# Reading a Binder Against a Phosphatase Family Protein, Residue by Residue

## The surface the binder covers

The target is a bacterial protein-tyrosine phosphatase family protein: MHTPIYWVETGVAGRLGIMARPRAGDWLADEVQGLRDSGVDGLVSLLTPEEEAELGLQGEHQACENAGLRFLSLPIADRGVPPRDAATLGFLRQVRDEVRAGSSIAVHCRMGIGRSSLVAASVLALLGVNPDEALQRLATARGLPVPDTEEQRQWVLHLPL

The binder is a 66-residue helical minibinder, and the first baseline is: MSRRERRRRRAEELLARAARLIAWFKARGDVRAVRILEAMLAEYEYTVHDDLFEEVLRRYERRRAQ

Structure prediction before any mutation:
Amino acid sequence: MHTPIYWVETGVAGRLGIMARPRAGDWLADEVQGLRDSGVDGLVSLLTPEEEAELGLQGEHQACENAGLRFLSLPIADRGVPPRDAATLGFLRQVRDEVRAGSSIAVHCRMGIGRSSLVAASVLALLGVNPDEALQRLATARGLPVPDTEEQRQWVLHLPL
Amino acid sequence: MSRRERRRRRAEELLARAARLIAWFKARGDVRAVRILEAMLAEYEYTVHDDLFEEVLRRYERRRAQ
């Protein structure tokens, strides 16, 4: 059994989902293969390097490469927001473009609630979904309230589109 | 103790901790905490991701202790 992916409606050819971090250690290769078998084309990690070390996920990038799964990283502090800068917007637009083109992208943080929902909702907003609706779709898909903080929610609501 | 028995014992302990936390936050009217704890409990019962679920419980145990 691999970590579940909570897929959300995108309105385009590709898929977008959020998830908790994959299991580490002996399970990591199986977790990554499970993502590939589920049709995931790319995995976005929002973990910081400190979290990667703490959680035993320093090998995640290599595990993804070994399985032919693209790995993308946008470190965001737990319960925090990314900066409002061109690099962050460029990253989000890259994910948006891949989903629009038919790729299946999963986004994970520590628990798949806060940071993952912020990023996934931002990608949905860049795809043309109203930001409030994007957050609601993610709460419904995840089965619990998302994101973690009001600051995270406001970051999504004020994303320059 | 076998690996299966250790896993079962850990799961029982985590479930008992979750039940106490849910009851505690229900008594305080913390609807958001209850919704999150119940959803994470449901996910745990399906995935059996012990480390992740215990991390959630520890966060709420710390909030209870404040």

The binder covers a patch where nonpolar and charged target residues sit side by side. M1, P4, L144, P145 and M111 offer nonpolar surface. Around them lie the positive charges of R21, R23, R110 and R142 and the negative charge of D78. Two binder helices do most of the work. Helix 2 runs from R32 to T47 along the target's prolines, L144 and R142, while helix 3 sets L52, E55, V56 and R59 near R21, R110, M111 and D78. A short loop, including H49, joins them beside R23.

These structures and binding effects are all computed estimates, and only experiments could confirm them. Each design modifies the current baseline; it becomes the new baseline only if it is predicted to bind better, and is otherwise dropped.

## Helix 3 over A20, R21 and M111

A change is made to the binder: L52M, on helix 3. The predicted outcome for binding is a decline. L52 only grazes the target's A20, R21 and R110, whereas M52 packs against A20 and R21. Meanwhile the binder's M40 loses its packing on the target's L144. That distant loss may outweigh the local gain, though the contacts don't settle it.

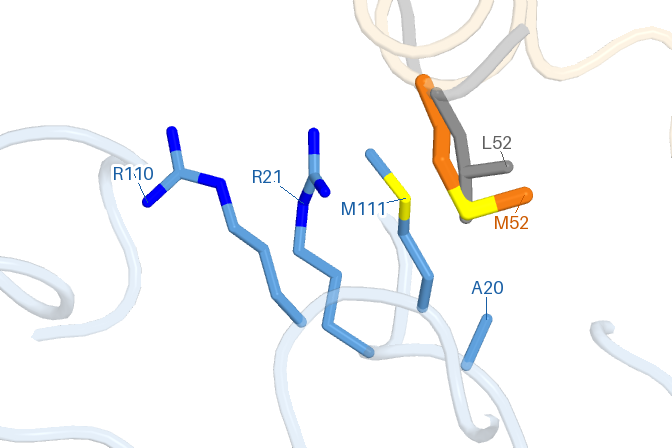
L52M beside the target's A20, R21, R110 and M111, with the old side chain gray, the new one orange and the target blue. These views use one predicted model apiece and draw its polar contacts as dashes; the text follows the consensus of the predictions, so the two can differ.

V56W, one helical turn further on, vs. the baseline: predicted to be weaker. V56 packs on the target's M111; the larger W56 also reaches I113 and L144, and the binder's H49 gains a hydrogen bond to the backbone of R21. But R32 loses its hydrogen bond to the backbone of P147, and R35 and I36 let go of P145. Tryptophan's bulk probably costs helix 2 more than it earns here.

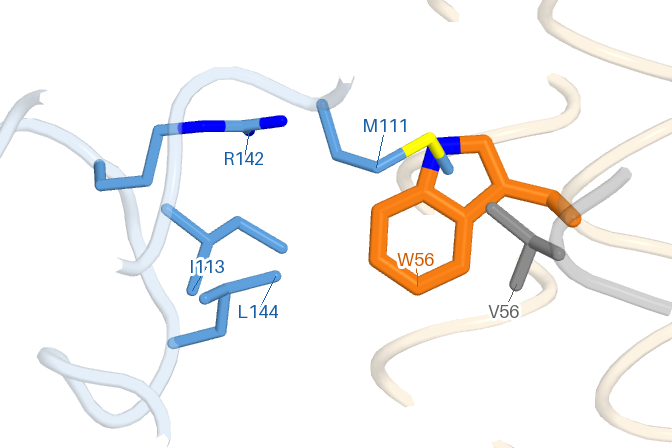
V56W near the target's M111, I113, R142 and L144.

## Helix 2, from E45 to E43, and L52 across from it

Variant E45R on the binder; predicted affinity is increased relative to the baseline. Residue 45 is on helix 2, and neither the old glutamate nor the new arginine holds a steady contact with the target. The swap reverses a charge, but the contacts do not explain the gain. E45R is carried forward.

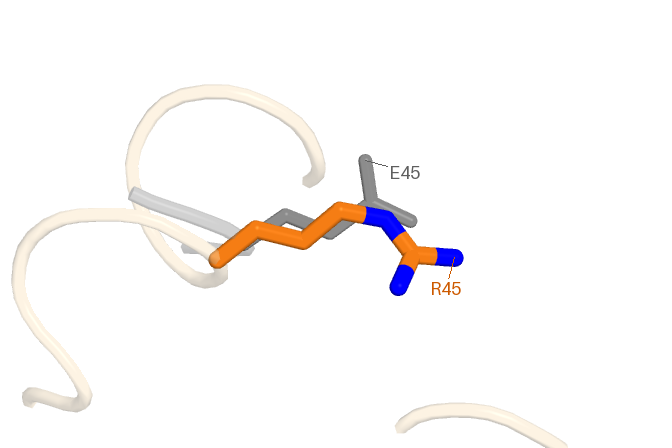
E45R on helix 2, with no target residue close enough to be drawn.

Against the new baseline, the L52E variant loses on predicted affinity, and by a wide margin. L52 now packs on the target's R21. With glutamate there, the model cannot settle on a trustworthy placement, so no new contacts can be read. A likely reason is that a charged side chain replaces a nonpolar one next to A20 and M111, and R21's opposite charge does not make up for it.

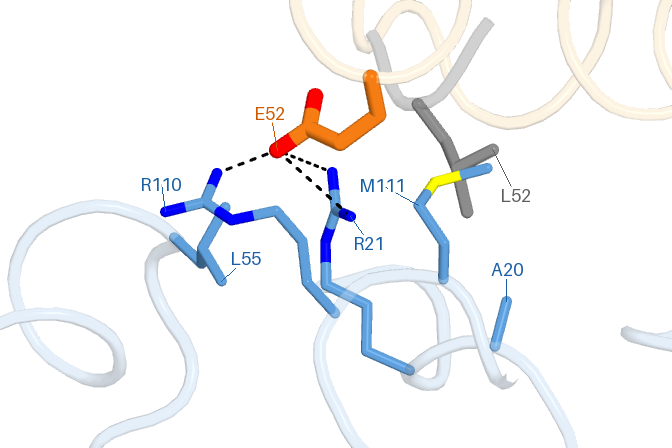
L52E among the target's A20, R21, L55, R110 and M111.

Helix 2, facing R142: E43D in the binder is predicted to weaken binding to the target greatly. E43 packs on the target's P4, hydrogen-bonds to Y6 and forms a salt bridge with R142. D43 keeps both polar contacts but loses P4. Elsewhere L52 gains A20 and M111, while I36 lets go of P145 and M40 of L144. Aspartate has the same charge but is shorter, which plausibly explains the lost packing.

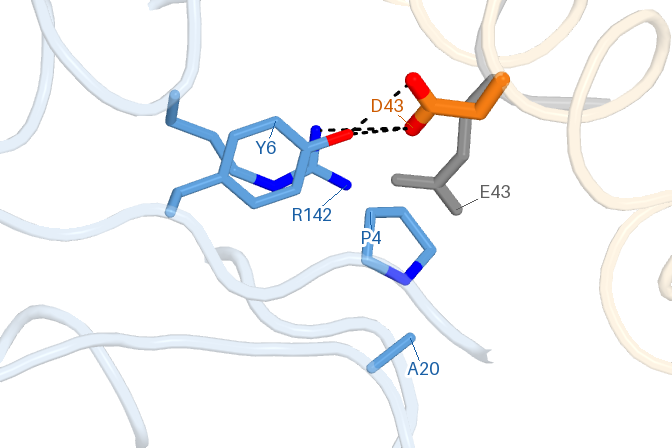
E43D by the target's P4, Y6, A20 and R142.

## Both helices at once

What is modeled in this case is R32M, R35F, E55S and R59E together, and the set appears to impair predicted binding severely. In the baseline, R32 packs on the target's P145 and hydrogen-bonds to the backbone of P147, and R35 also packs on P145. E55 forms salt bridges with R21 and R110, and R59 with D78; both also pack on M111. The variant's placement is too uncertain to read. R59E would put a negative charge near D78, a probable handicap, but the four effects cannot be separated.

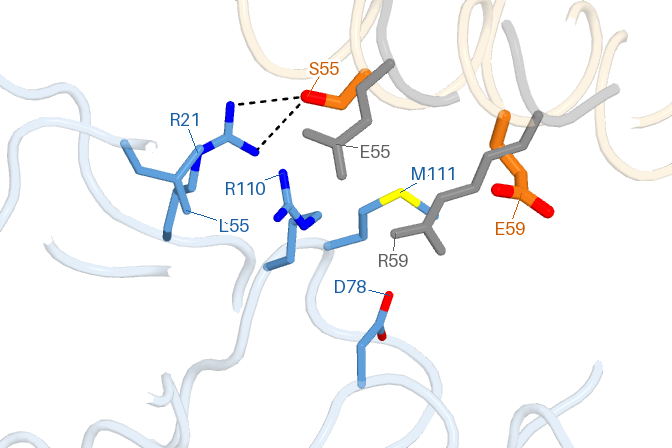
E55S and R59E near the target's R21, L55, D78, R110 and M111.

The next change to the binder is M40T, T47I, L52E and R59Q. The predicted outcome for binding is a steep decline, again without a dependable pose. M40 packs on the target's L144, and T47 packs on P4 while its backbone hydrogen-bonds to R23. L52E is already harmful alone, so it may account for much of the loss; the other three swaps cannot be judged here.

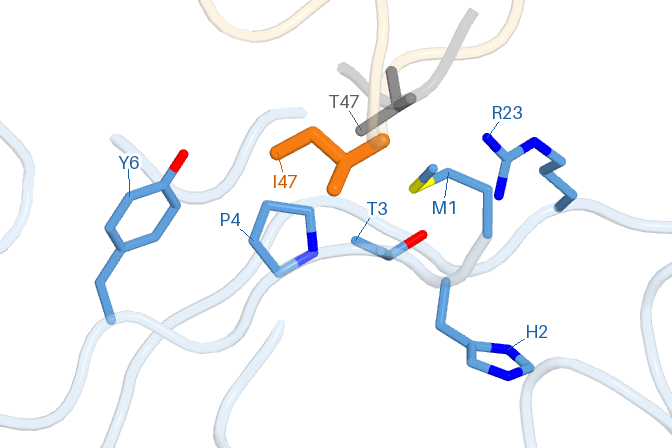
T47I near the target's M1, H2, T3, P4, Y6 and R23, with the variant laid onto the earlier design's pose.

R32Y, R35A, H49L and R59V vs. the baseline: predicted to be far weaker. This time the pose is readable, and it shifts. Y32 packs on the target's D148, T149 and E150 and hydrogen-bonds to E150, while A35 stays on P145. D30, I36 and Y60 pick up R79, I113 and M111 respectively. In exchange, L49 loses R23, I36 loses L144, and E43 loses P4 and Y6. V59 still packs on M111 and touches R110, but valine has no charge to offer D78, a likely part of the cost.

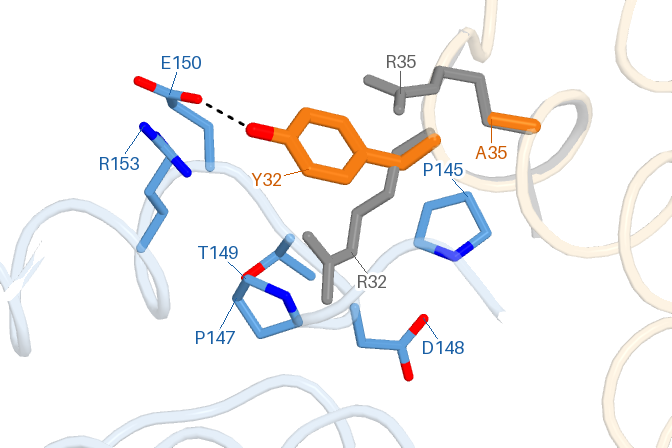
R32Y and R35A near the target's P145, P147, D148, T149, E150 and R153, with the old binder laid onto the new pose.

Variant R7K, R35V, Y46T and E55V on the binder; predicted affinity is sharply decreased relative to the baseline. R7, on helix 1, only brushes the target's W27, while Y46 packs on M1. R35 and E55 hold P145 and the R21/R110 pair as before. No reliable pose emerges. Valine at 55 cannot form salt bridges, which probably hurts, though the blame is shared among four swaps.

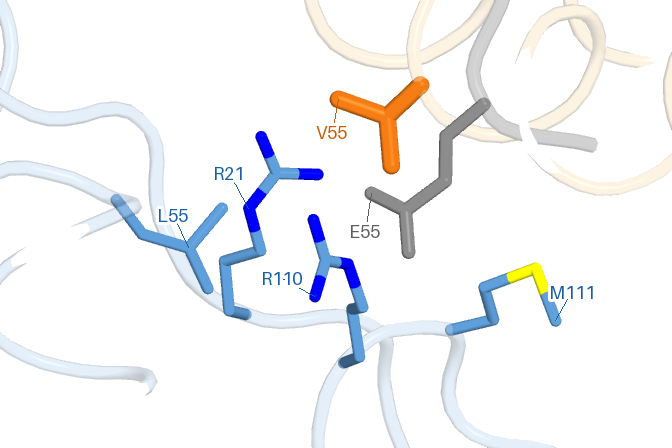
E55V near the target's R21, L55, R110 and M111.

Against the baseline, the variant with R32K, A39K, E43R and L52T loses heavily on predicted affinity. A39 is a small residue packing on the target's L144, and E43 is the partner of R142. The pose is unreliable. E43R would set positive against positive at R142, a plausible source of trouble, but not one this combination isolates.

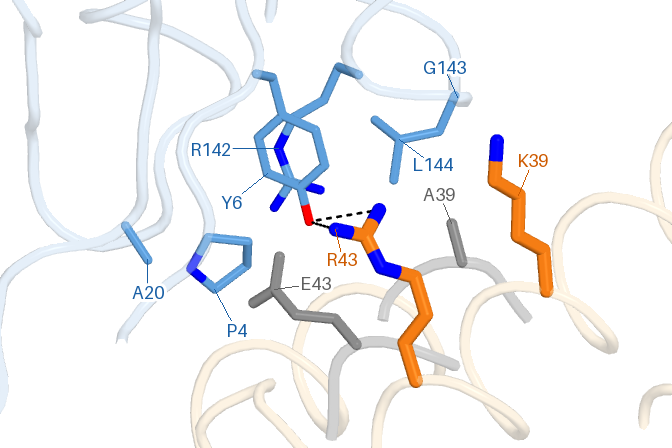
E43R and A39K near the target's P4, Y6, A20, R142, G143 and L144.

Helices 2 and 3 together: A39R, E43S, L52Y and E55A in the binder are predicted to weaken binding to the target dramatically. Once more the model finds no stable answer. Two acids disappear, E43 opposite the target's R142 and E55 opposite R21 and R110, so lost charge pairing is a reasonable suspicion. The individual shares remain unknown.

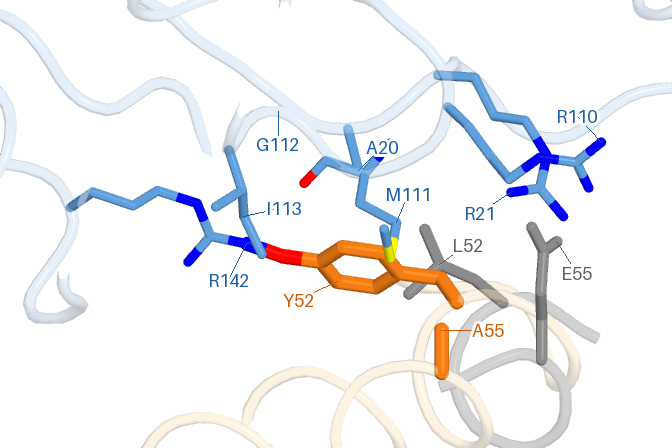
L52Y and E55A near the target's A20, R21, R110, M111, G112, I113 and R142.

## The loop at R23, and R59 on helix 3

What is modeled in this case is H49V, in the loop, and it appears to impair predicted binding badly. V49 still packs on the target's R23, as H49 does. However, T47 loses its backbone hydrogen bond to R23, I36 loses L144, and L52 trades R21 for A20. A nonpolar side chain may simply suit the charged R23 less well than a polar one.

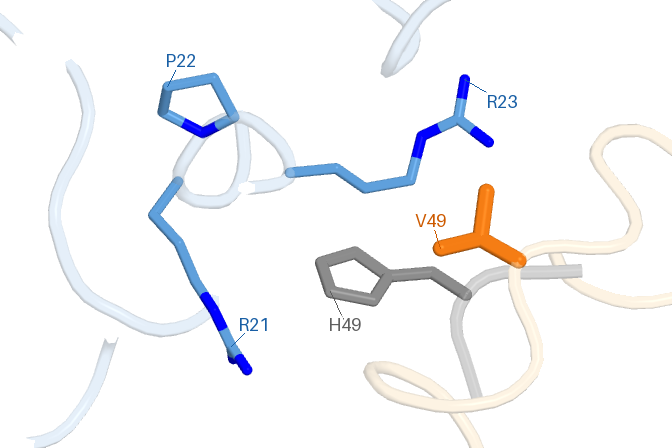
H49V at the target's R21, P22 and R23.

A change is made to the binder: R59G, on helix 3. The predicted outcome for binding is a large decline. R59 pairs with the target's D78 and packs on M111, despite having the like-charged R110 close by. G59 has no steady contact. L52 gains M111, but I36 and M40 let go of P145 and L144. Losing the charge that answers D78 is the likeliest reason.

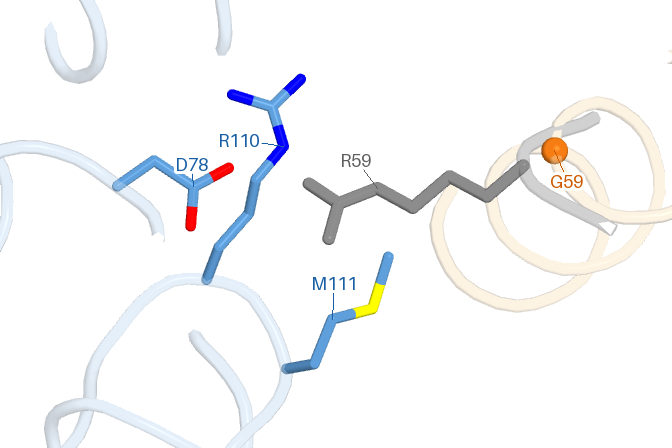
R59G near the target's D78, R110 and M111.

H49N, back in the loop, vs. the baseline: predicted to be stronger. N49 packs on the target's R23 just as H49 does, and the neighboring V48 gains packing on M1. Asparagine is smaller than histidine but still polar, which may suit this spot. H49N joins E45R in the baseline.

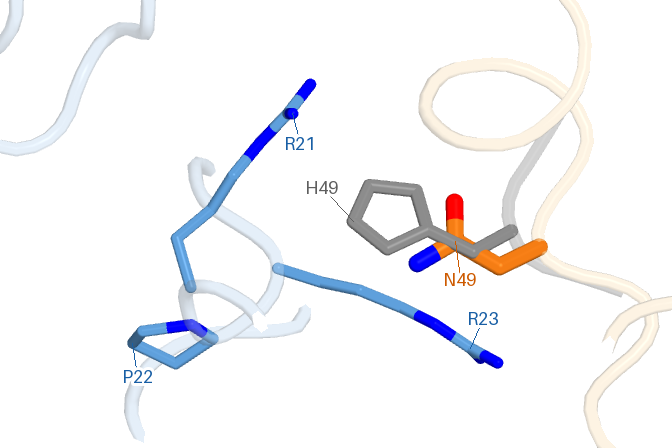
H49N at the target's R21, P22 and R23.

## Helix 2 along L144 and P145, and its neighbors

Variant I36V on the binder; predicted affinity is about matched to the baseline. I36 packs on the target's P145; V36 packs on both P145 and L144, while V48 loses M1. Both side chains are nonpolar and similar in size, which fits the small effect. The baseline keeps I36.

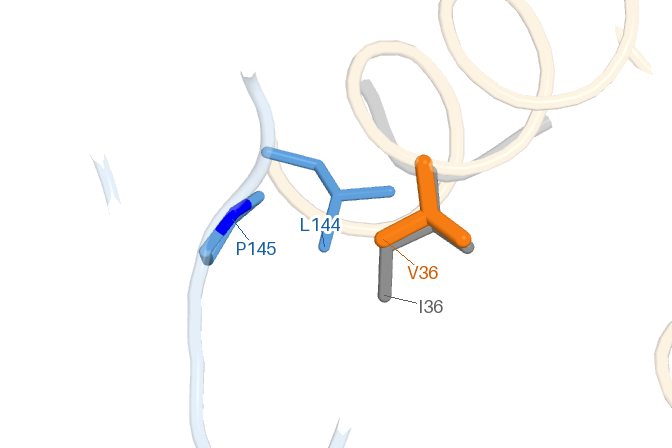
I36V against the target's L144 and P145.

Against the baseline, the variant with R32G, I36L, L52W and E55L loses on predicted affinity by a large margin. Its pose cannot be trusted. R32G removes the side chain that reaches the target's P145 and P147, and E55L removes the charge facing R21 and R110. The lost charges are a plausible cause, but the swaps come as a group.

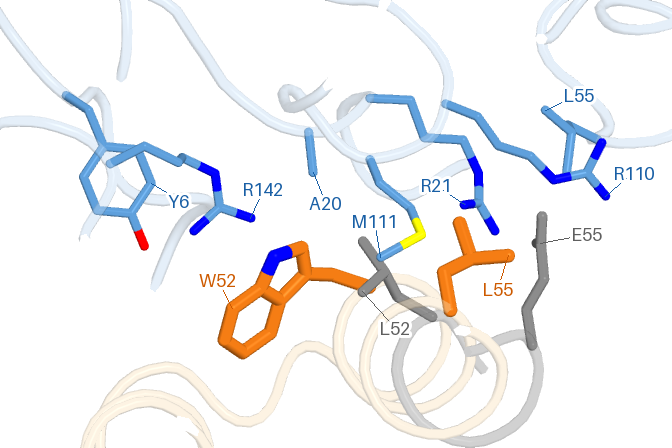
E55L and L52W near the target's Y6, A20, R21, L55, R110, M111 and R142.

Facing R142, P4 and R21: E43R, T47E, D51N and L52Y in the binder are predicted to weaken binding to the target profoundly. D51, on helix 3, only skims the target's R21, so it has little contact to lose. E43R again brings like charge to R142, which may contribute, but with no clear pose the four cannot be told apart.

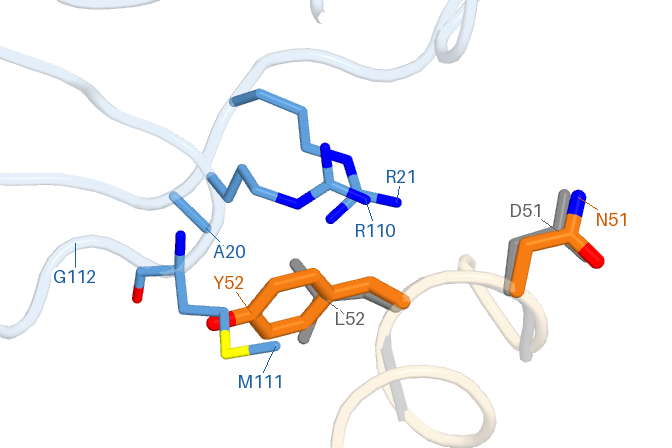
L52Y and D51N near the target's A20, R21, R110, M111 and G112, with the variant laid onto the earlier design's pose.

What is modeled in this case is R35Q, A39V, V48H and E55D, and the set appears to enhance predicted binding to the target. Q35 packs on the target's L144 as well as P145, and V39 on G143 as well as L144. H48 gives up M1 and only skims R23. D55 keeps the salt bridges to R21 and R110, though it sits close to the like-charged E54. R32 gains a hydrogen bond to the backbone of P145 and a salt bridge with D148, while M40 moves from L144 to M111. Broader nonpolar packing may help, but no single swap can claim the gain. All four enter the baseline.

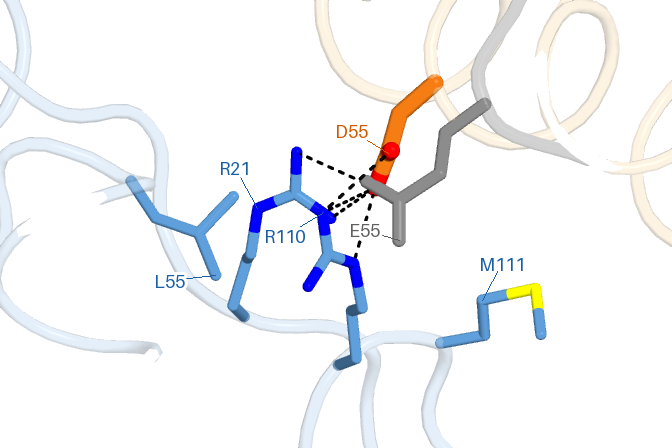
E55D near the target's R21, L55, R110 and M111.

## The final design

This last baseline is the overall best, predicted to bind far better than the starting design. It carries E45R, H49N, R35Q, A39V, V48H and E55D: MSRRERRRRRAEELLARAARLIAWFKARGDVRAVQILEVMLAEYRYTHNDDLFEDVLRRYERRRAQ

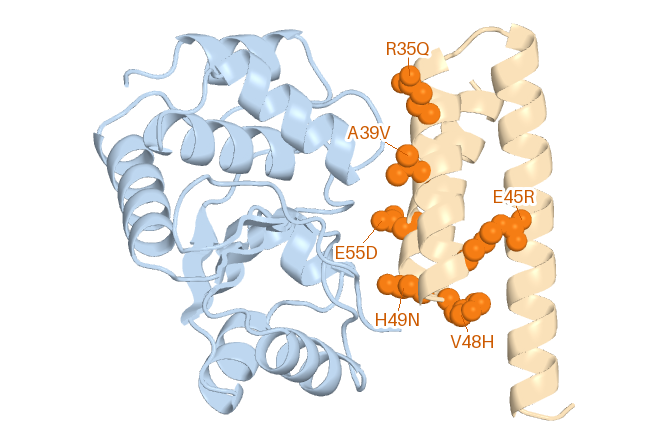
The whole final complex, with the target pale blue, the binder pale orange and the side chains that differ from the start as orange spheres.

## What this target wants from a binder

The predictions favor charges matched to their partners. Position 43 wants glutamate, long enough to pack on the target's P4 while pairing with R142; even aspartate falls well short. Position 59 wants arginine for D78, since glycine alone is costly and every other replacement sits in a failed group. Position 55 seems to want an acid for R21 and R110: aspartate appears in a successful group, uncharged residues only in failed ones. Arginine at 32 looks worth keeping, though it is only ever replaced alongside other residues.

Between these charges, modest nonpolar side chains fare best. Leucine at 52 beats methionine and glutamate, valine at 56 beats tryptophan, and position 36 accepts isoleucine or valine. Glutamine at 35 and valine at 39 belong to a successful group, so their support is shared. In the loop, position 49 favors a polar side chain, with asparagine ahead of histidine and valine far behind. Arginine at 45 helps for reasons the contacts don't reveal.

What to avoid, on these predictions, is like charge facing R142 or D78, a charge at 52, extra bulk at 56, and wholesale replacement of residues that already hold the target.